# A minibinder against the helix and loop of a Cro/CI regulator

A phenylalanine stood out from the middle of this site, near the end of a helix that carried two glutamates and led through a short loop into another helix. The target was a Cro/CI family transcriptional regulator from Candidatus Colimorpha enterica, possibly a single domain of it, and the binder had 93 residues.

Target sequence: MKVTTVTSRQRLAENLRNYRKKEKISREELAFRCGISARQLADIETCKCSTTIDTVDRLSEGTGIDPCELLK

Starting binder: PSELLRLLERVVERVERERIPKGNANPVLRFVAELGGEIGRFLFFVVDAAYDSDSPEELDRRLDRVFRRFPQYRGEEREVRRLAKRIFRAVNQ

The predicted pose of the binder on its target:
Amino acid sequence: MKVTTVTSRQRLAENLRNYRKKEKISREELAFRCGISARQLADIETCKCSTTIDTVDRLSEGTGIDPCELLK
Amino acid sequence: PSELLRLLERVVERVERERIPKGNANPVLRFVAELGGEIGRFLFFVVDAAYDSDSPEELDRRLDRVFRRFPQYRGEEREVRRLAKRIFRAVNQ
């Protein structure tokens, strides 16, 4: 299969890293804003785990970014 | 005891009583974040440090960073560290 396909995990991880760079905040600060542990956020940003729909909603609430935009 | 210590003691007692494991920390973290204000924010970072640490030494290093960020709570540092270690022990047993 073609290696150029970007997965939803990869899109979410990149969008969260870009958000943190843009906002100039730590991973711990974003975890606080989303109400999830810093360990879980690190796992999401490094594509170590699948992410539930409910967790995407928490990430959306914490960033102010619509869920569909977080996954683009 | 101060409002900070009363709230932290309640969190510790809940974690110990309900045996809330590391994999289910988020409801506790959201509870303390929703308290609001600087107390809620401080408690979030303390509780997160206790859940995320893999050793007592790592917990101490994480708490050092928390107190640098919240120097206004250094007056209660010994009790906060003692309570954080109770969370650490409860979630790692």

All structures and outcomes here came from computational prediction, and none was confirmed by experiment. Each design was made from the best one so far, called the baseline, and compared with it. Changes always refer to binder residues.

## The surface around target Phe32

The A33F+F44H change was predicted to hurt binding. In the starting binder, Ala33 on helix 2 rested against target Phe32, while Phe44 on helix 3 lay against Ala31 and Phe32. The design could not be placed reliably, so its new contacts were unknown. Crowding at position 33 or a more polar ring at 44 could have been responsible.

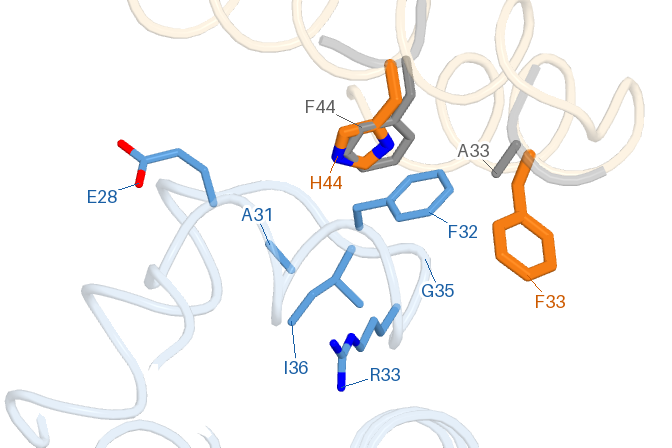
The A33F+F44H changes near target Ala31, Phe32 and Gly35, with old side chains in gray, new ones in orange and target residues in blue. The close-ups each come from a single predicted structure, whose polar contacts are dashed; the text counts only contacts that most of the models share.

Given A33H+R41N, the binder was expected to bind far worse. Arg41 on helix 3 had formed a salt bridge with target Glu29 and also leaned on Phe32. Asparagine has neither that charge nor that reach, and histidine again put a ring at position 33. With no dependable structure, the two effects could not be separated.

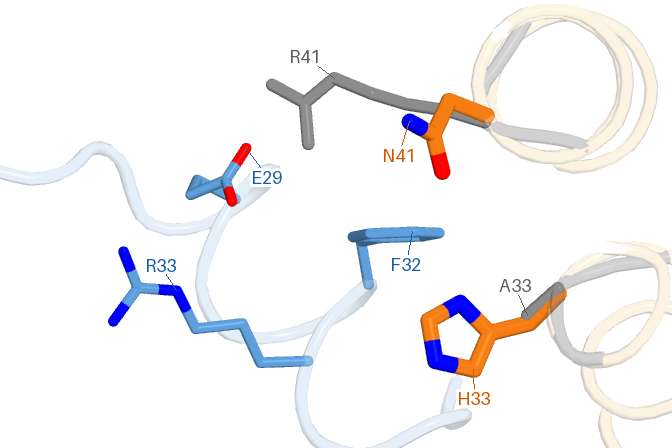
The A33H+R41N design overlaid on the baseline pose, beside target Glu29, Phe32 and Arg33.

Scoring placed R41L+D48F far below the baseline, and its binding mode was uncertain. Besides giving up the charge of Arg41, it removed Asp48 on helix 3, which had hydrogen-bonded to the backbone of target Ala38. Backbone amides at the start of a helix often welcome a carboxylate, a role that phenylalanine cannot fill.

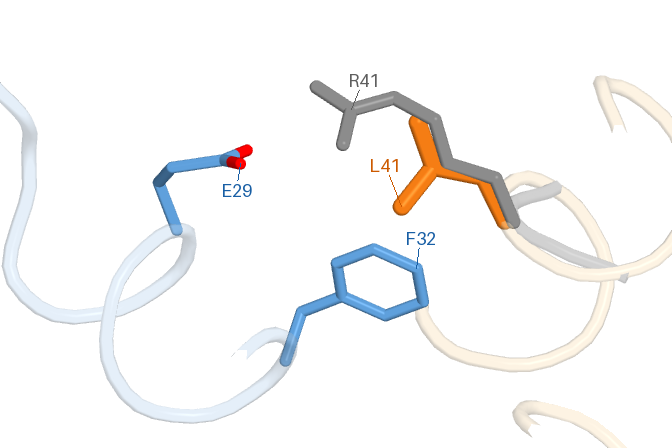
R41L overlaid on the baseline pose, beside target Glu29 and Phe32.

## Polar contacts across the site

The N26L change was predicted to weaken binding greatly. Asn26 on helix 2 had touched target Ile36 and hydrogen-bonded to both the Ser37 backbone and Gln40. Leucine is similar in size but can make neither bond. The model found no convincing pose, which suggested that the amide helped fix the binder against the loop.

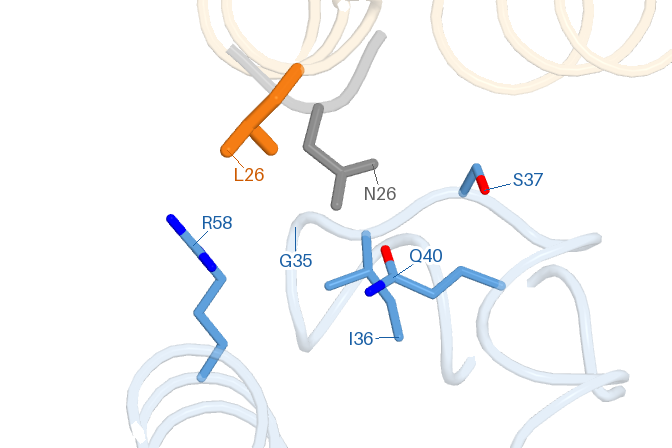
N26L beside target Ile36, Ser37 and Gln40.

With R41L alone, the binder was expected to bind worse, and its placement was again unreliable. Leucine could in principle still lie against target Phe32, but it could not pair with Glu29. The drop was smaller than for R41L+D48F, implying that D48F had added harm of its own.

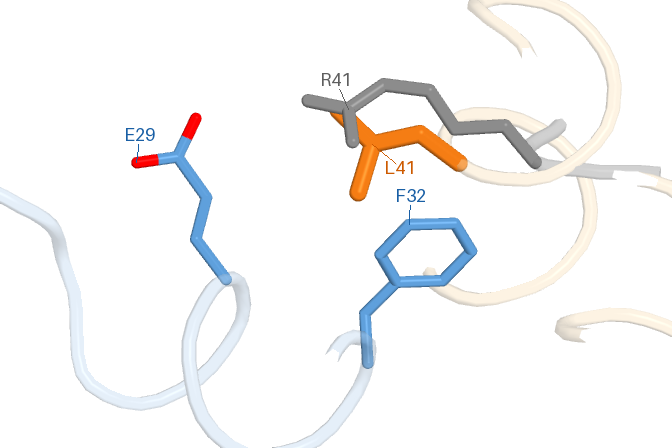
R41L beside target Glu29 and Phe32.

The D52R design scored far below the baseline. Asp52 on helix 3 had lain against target Arg39, with hydrogen bonds involving the backbone of each residue. No trustworthy pose emerged, but setting one arginine against another was a plausible source of repulsion, and the acidic partner for Arg39's backbone was gone.

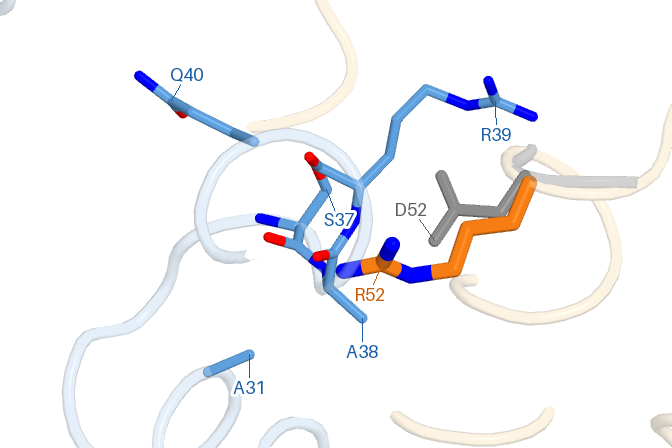
D52R overlaid on the baseline pose, near target Ala38, Arg39 and Gln40.

The R30F+D52L change was predicted to hurt binding severely. Arg30 on helix 2 had contacted target Gly35 and Arg58, despite sharing the latter's positive charge. Phenylalanine removed that like-charge pairing, while leucine removed the carboxylate facing Arg39. The design had no settled position on the target, and either change could have caused the loss.

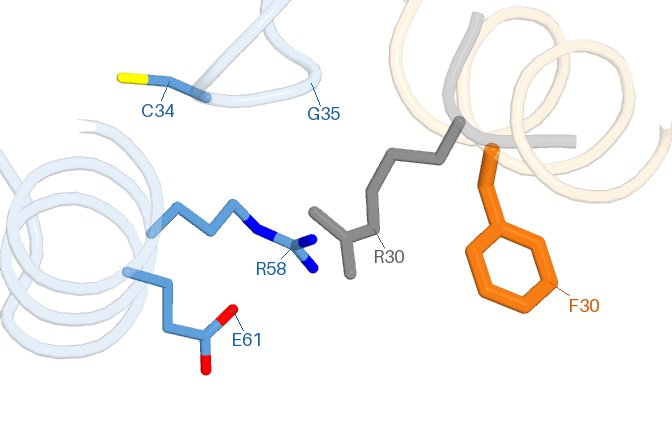
R30F overlaid on the baseline pose, near target Gly35, Arg58 and Glu61.

## The Glu28 helix and adjoining loop

If given F44A+R65L, the binder was expected to bind much more weakly. Alanine took away the ring that had covered target Ala31 and Phe32, and leucine ended the salt bridge from Arg65 on helix 4 to target Glu28. The pose was too uncertain to show which mattered more.

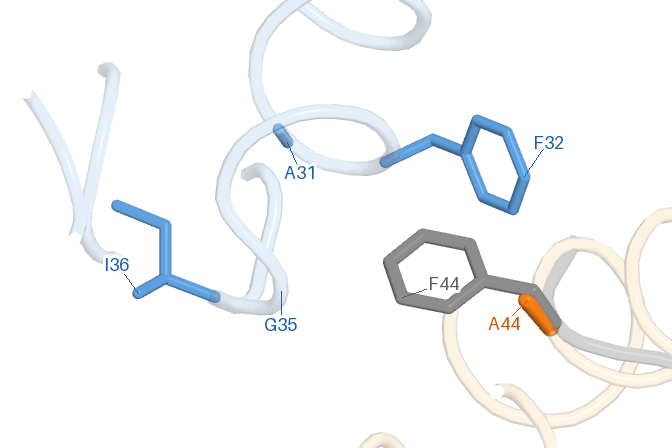
F44A overlaid on the baseline pose, near target Ala31, Phe32 and Gly35.

Scoring put L29I+R65K level with the baseline, and it was not kept. Leu29 on helix 2 had touched target Ser37, and isoleucine reached Ile36 as well. Lys65 made no lasting contact in place of the Glu28 salt bridge, and Asn26 lost its contacts with Ile36, Ser37 and Gln40. The extra packing may have compensated, but the contacts did not really explain why these losses cost so little.

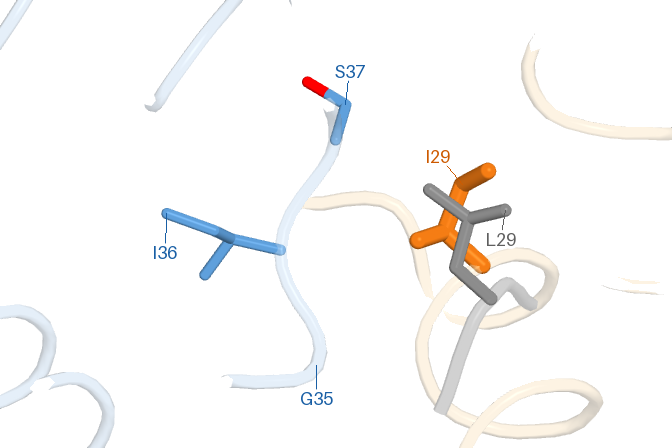
L29I beside target Gly35, Ile36 and Ser37.

The R30N change was predicted to hurt binding, and it left the pose in doubt. Removing the positive charge near target Arg58 therefore brought no net benefit. Arginine's long side chain had lain against Gly35 and Arg58, and that packing was perhaps worth more than the repulsion cost.

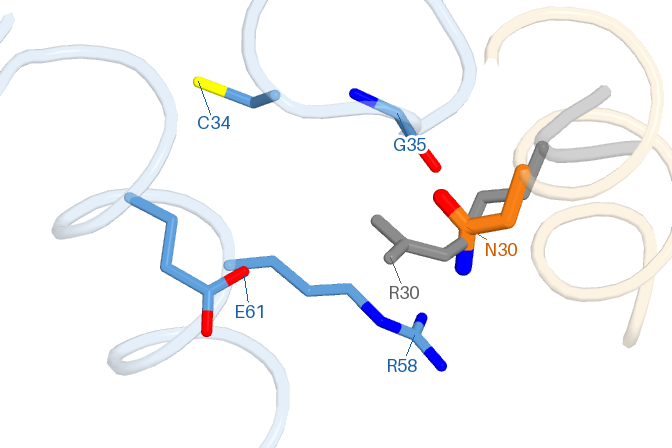
R30N near target Gly35, Arg58 and Glu61.

With F44K, the binder was expected to bind far worse. A flexible, charged side chain replaced the flat ring on target Ala31 and Phe32, and no credible complex resulted. This single change suggested that the patch needed broad nonpolar cover, consistent with the earlier paired designs carrying histidine or alanine here.

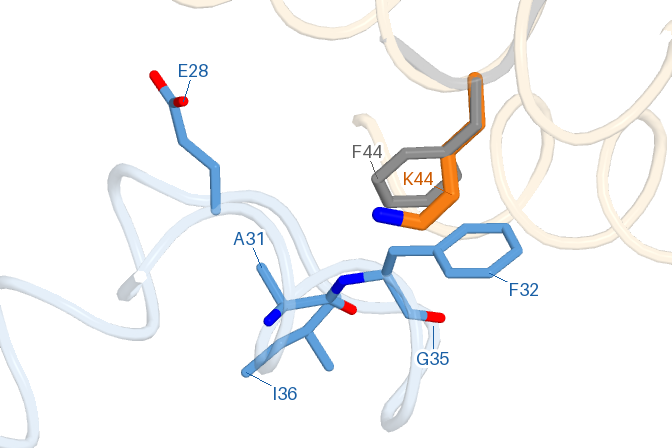
F44K overlaid on the baseline pose, near target Glu28, Ala31 and Phe32.

## The helix end at target Phe32 and Arg33

The A33K design scored far above the baseline and replaced it. Alanine had only touched target Phe32. Lysine kept that contact and added hydrogen bonds to the backbone of target Phe32 and Arg33, while binder Phe44 gained a contact with Gly35. The last turn of a helix exposes carbonyl oxygens and carries a partial negative charge, so the lysine probably served as a cap.

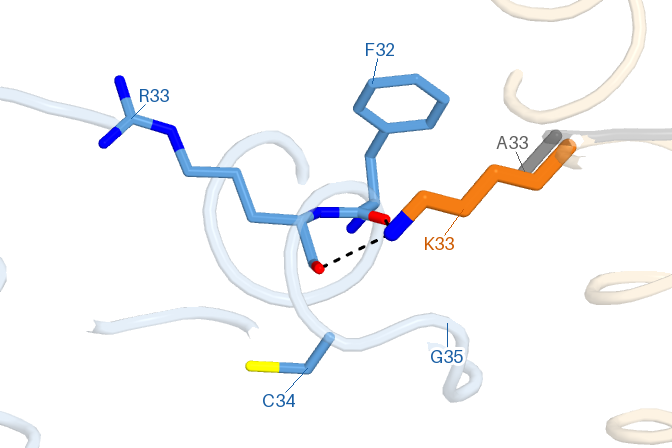
A33K beside target Phe32, Arg33, Cys34 and Gly35.

The R41V change, made with Lys33 in place, was predicted to hurt binding. Valine still touched target Phe32, but the salt bridge to Glu29 disappeared, as did a contact between binder Phe45 and Glu29. Together with R41L, this suggested that nonpolar contact alone could not replace arginine's reach and charge.

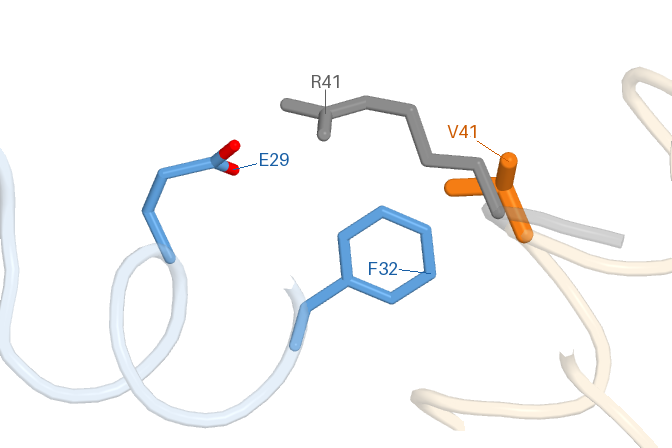
R41V beside target Glu29 and Phe32.

Given K33R+R62N, the binder was expected to bind about as well as before, so the baseline stayed. Arginine at position 33 reproduced lysine's backbone hydrogen bonds and its contact with target Phe32. On helix 4, Arg62 had only grazed target Glu28, and asparagine made no persistent contact. The Arg65 salt bridge to Glu28 and the Phe45 contact with Glu29 also vanished, hinting that both were dispensable.

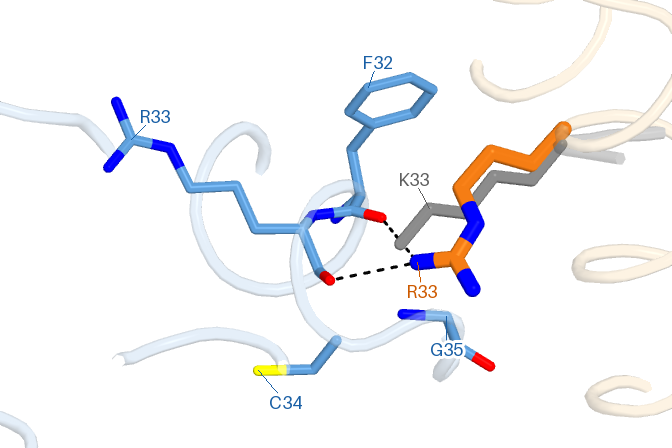
K33R beside target Phe32, Arg33, Cys34 and Gly35.

## The flank at target Ser37

Scoring placed A25P+F67L above the baseline, and both changes were carried forward. Neither Ala25 on helix 2 nor Phe67 on helix 4 had been in regular contact with the target. Pro25 just brushed target Ser37, and Leu67 remained out of contact. Elsewhere, binder Asp52 traded a backbone hydrogen bond to target Arg39 for a salt bridge, binder Lys22 no longer sat close to that arginine, and Phe45 lost its contact with Glu29. A small adjustment of the binder may have improved the charge pairing, but neither change could be credited alone.

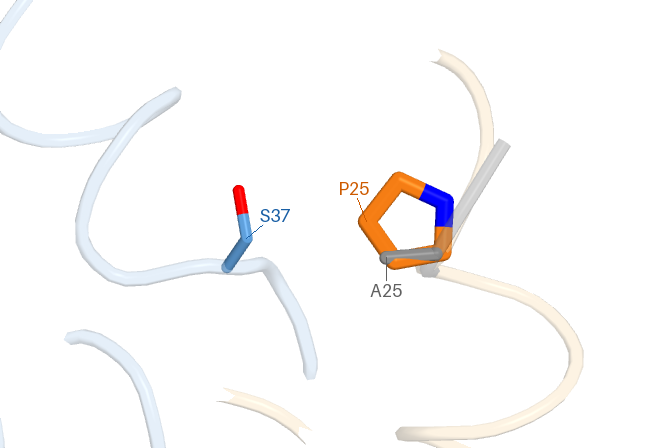
A25P beside target Ser37.

The L29R+R69K change was predicted to weaken binding sharply and was not kept. Leu29 had rested on target Ser37, whereas Arg69 on helix 4 by then made only glancing contact with Glu29. A long, charged residue against the loop seemed the likelier problem, but the changes were not tested apart and the pose was unreliable.

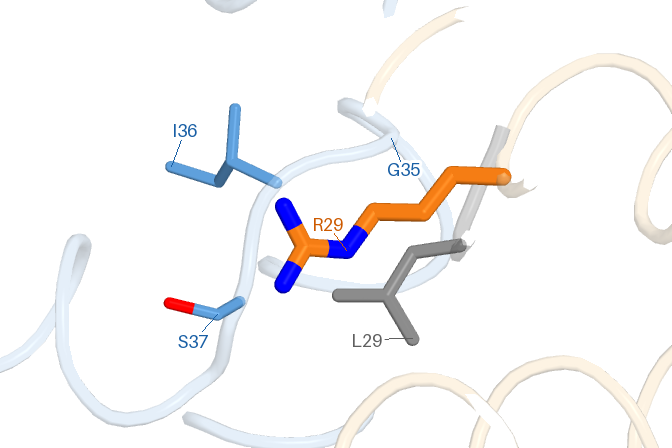
L29R near target Gly35, Ile36 and Ser37.

## The whole interface

The best design carried A25P+A33K+F67L. It was predicted to bind far better than the starting binder, and its interface was modelled with confidence.

Final binder: PSELLRLLERVVERVERERIPKGNPNPVLRFVKELGGEIGRFLFFVVDAAYDSDSPEELDRRLDRVLRRFPQYRGEEREVRRLAKRIFRAVNQ

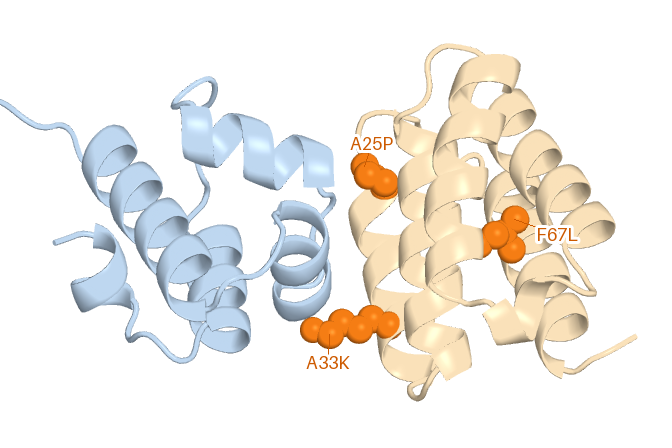
The final complex, with the target in pale blue, the binder in pale orange and the side chains changed by A25P+A33K+F67L as orange spheres.

The predictions favored a binder that surrounded target Phe32 and satisfied the backbone nearby. Position 33 wanted a long, positive hydrogen-bond donor at the helix end: lysine gave the largest gain, and arginine made the same contacts. Phe44 supplied aromatic cover over target Ala31, Phe32 and Gly35, and Arg41 linked Phe32 to Glu29. Phe45, never varied, lay against Glu28 and Phe32.

Along the loop and beyond, the predictions favored asparagine at binder position 26, leucine or isoleucine at 29, arginine at 30, and aspartates at 48 and 52 facing target Ala38 and Arg39. Pro25 and Leu67 were supported only as a pair, and the salt bridges from helix 4 appeared less important. The changes to avoid were nonpolar replacements at 26, 41 and probably 48, shortening Arg30 to asparagine, losing the ring at 44, and putting a positive charge at 52 opposite target Arg39.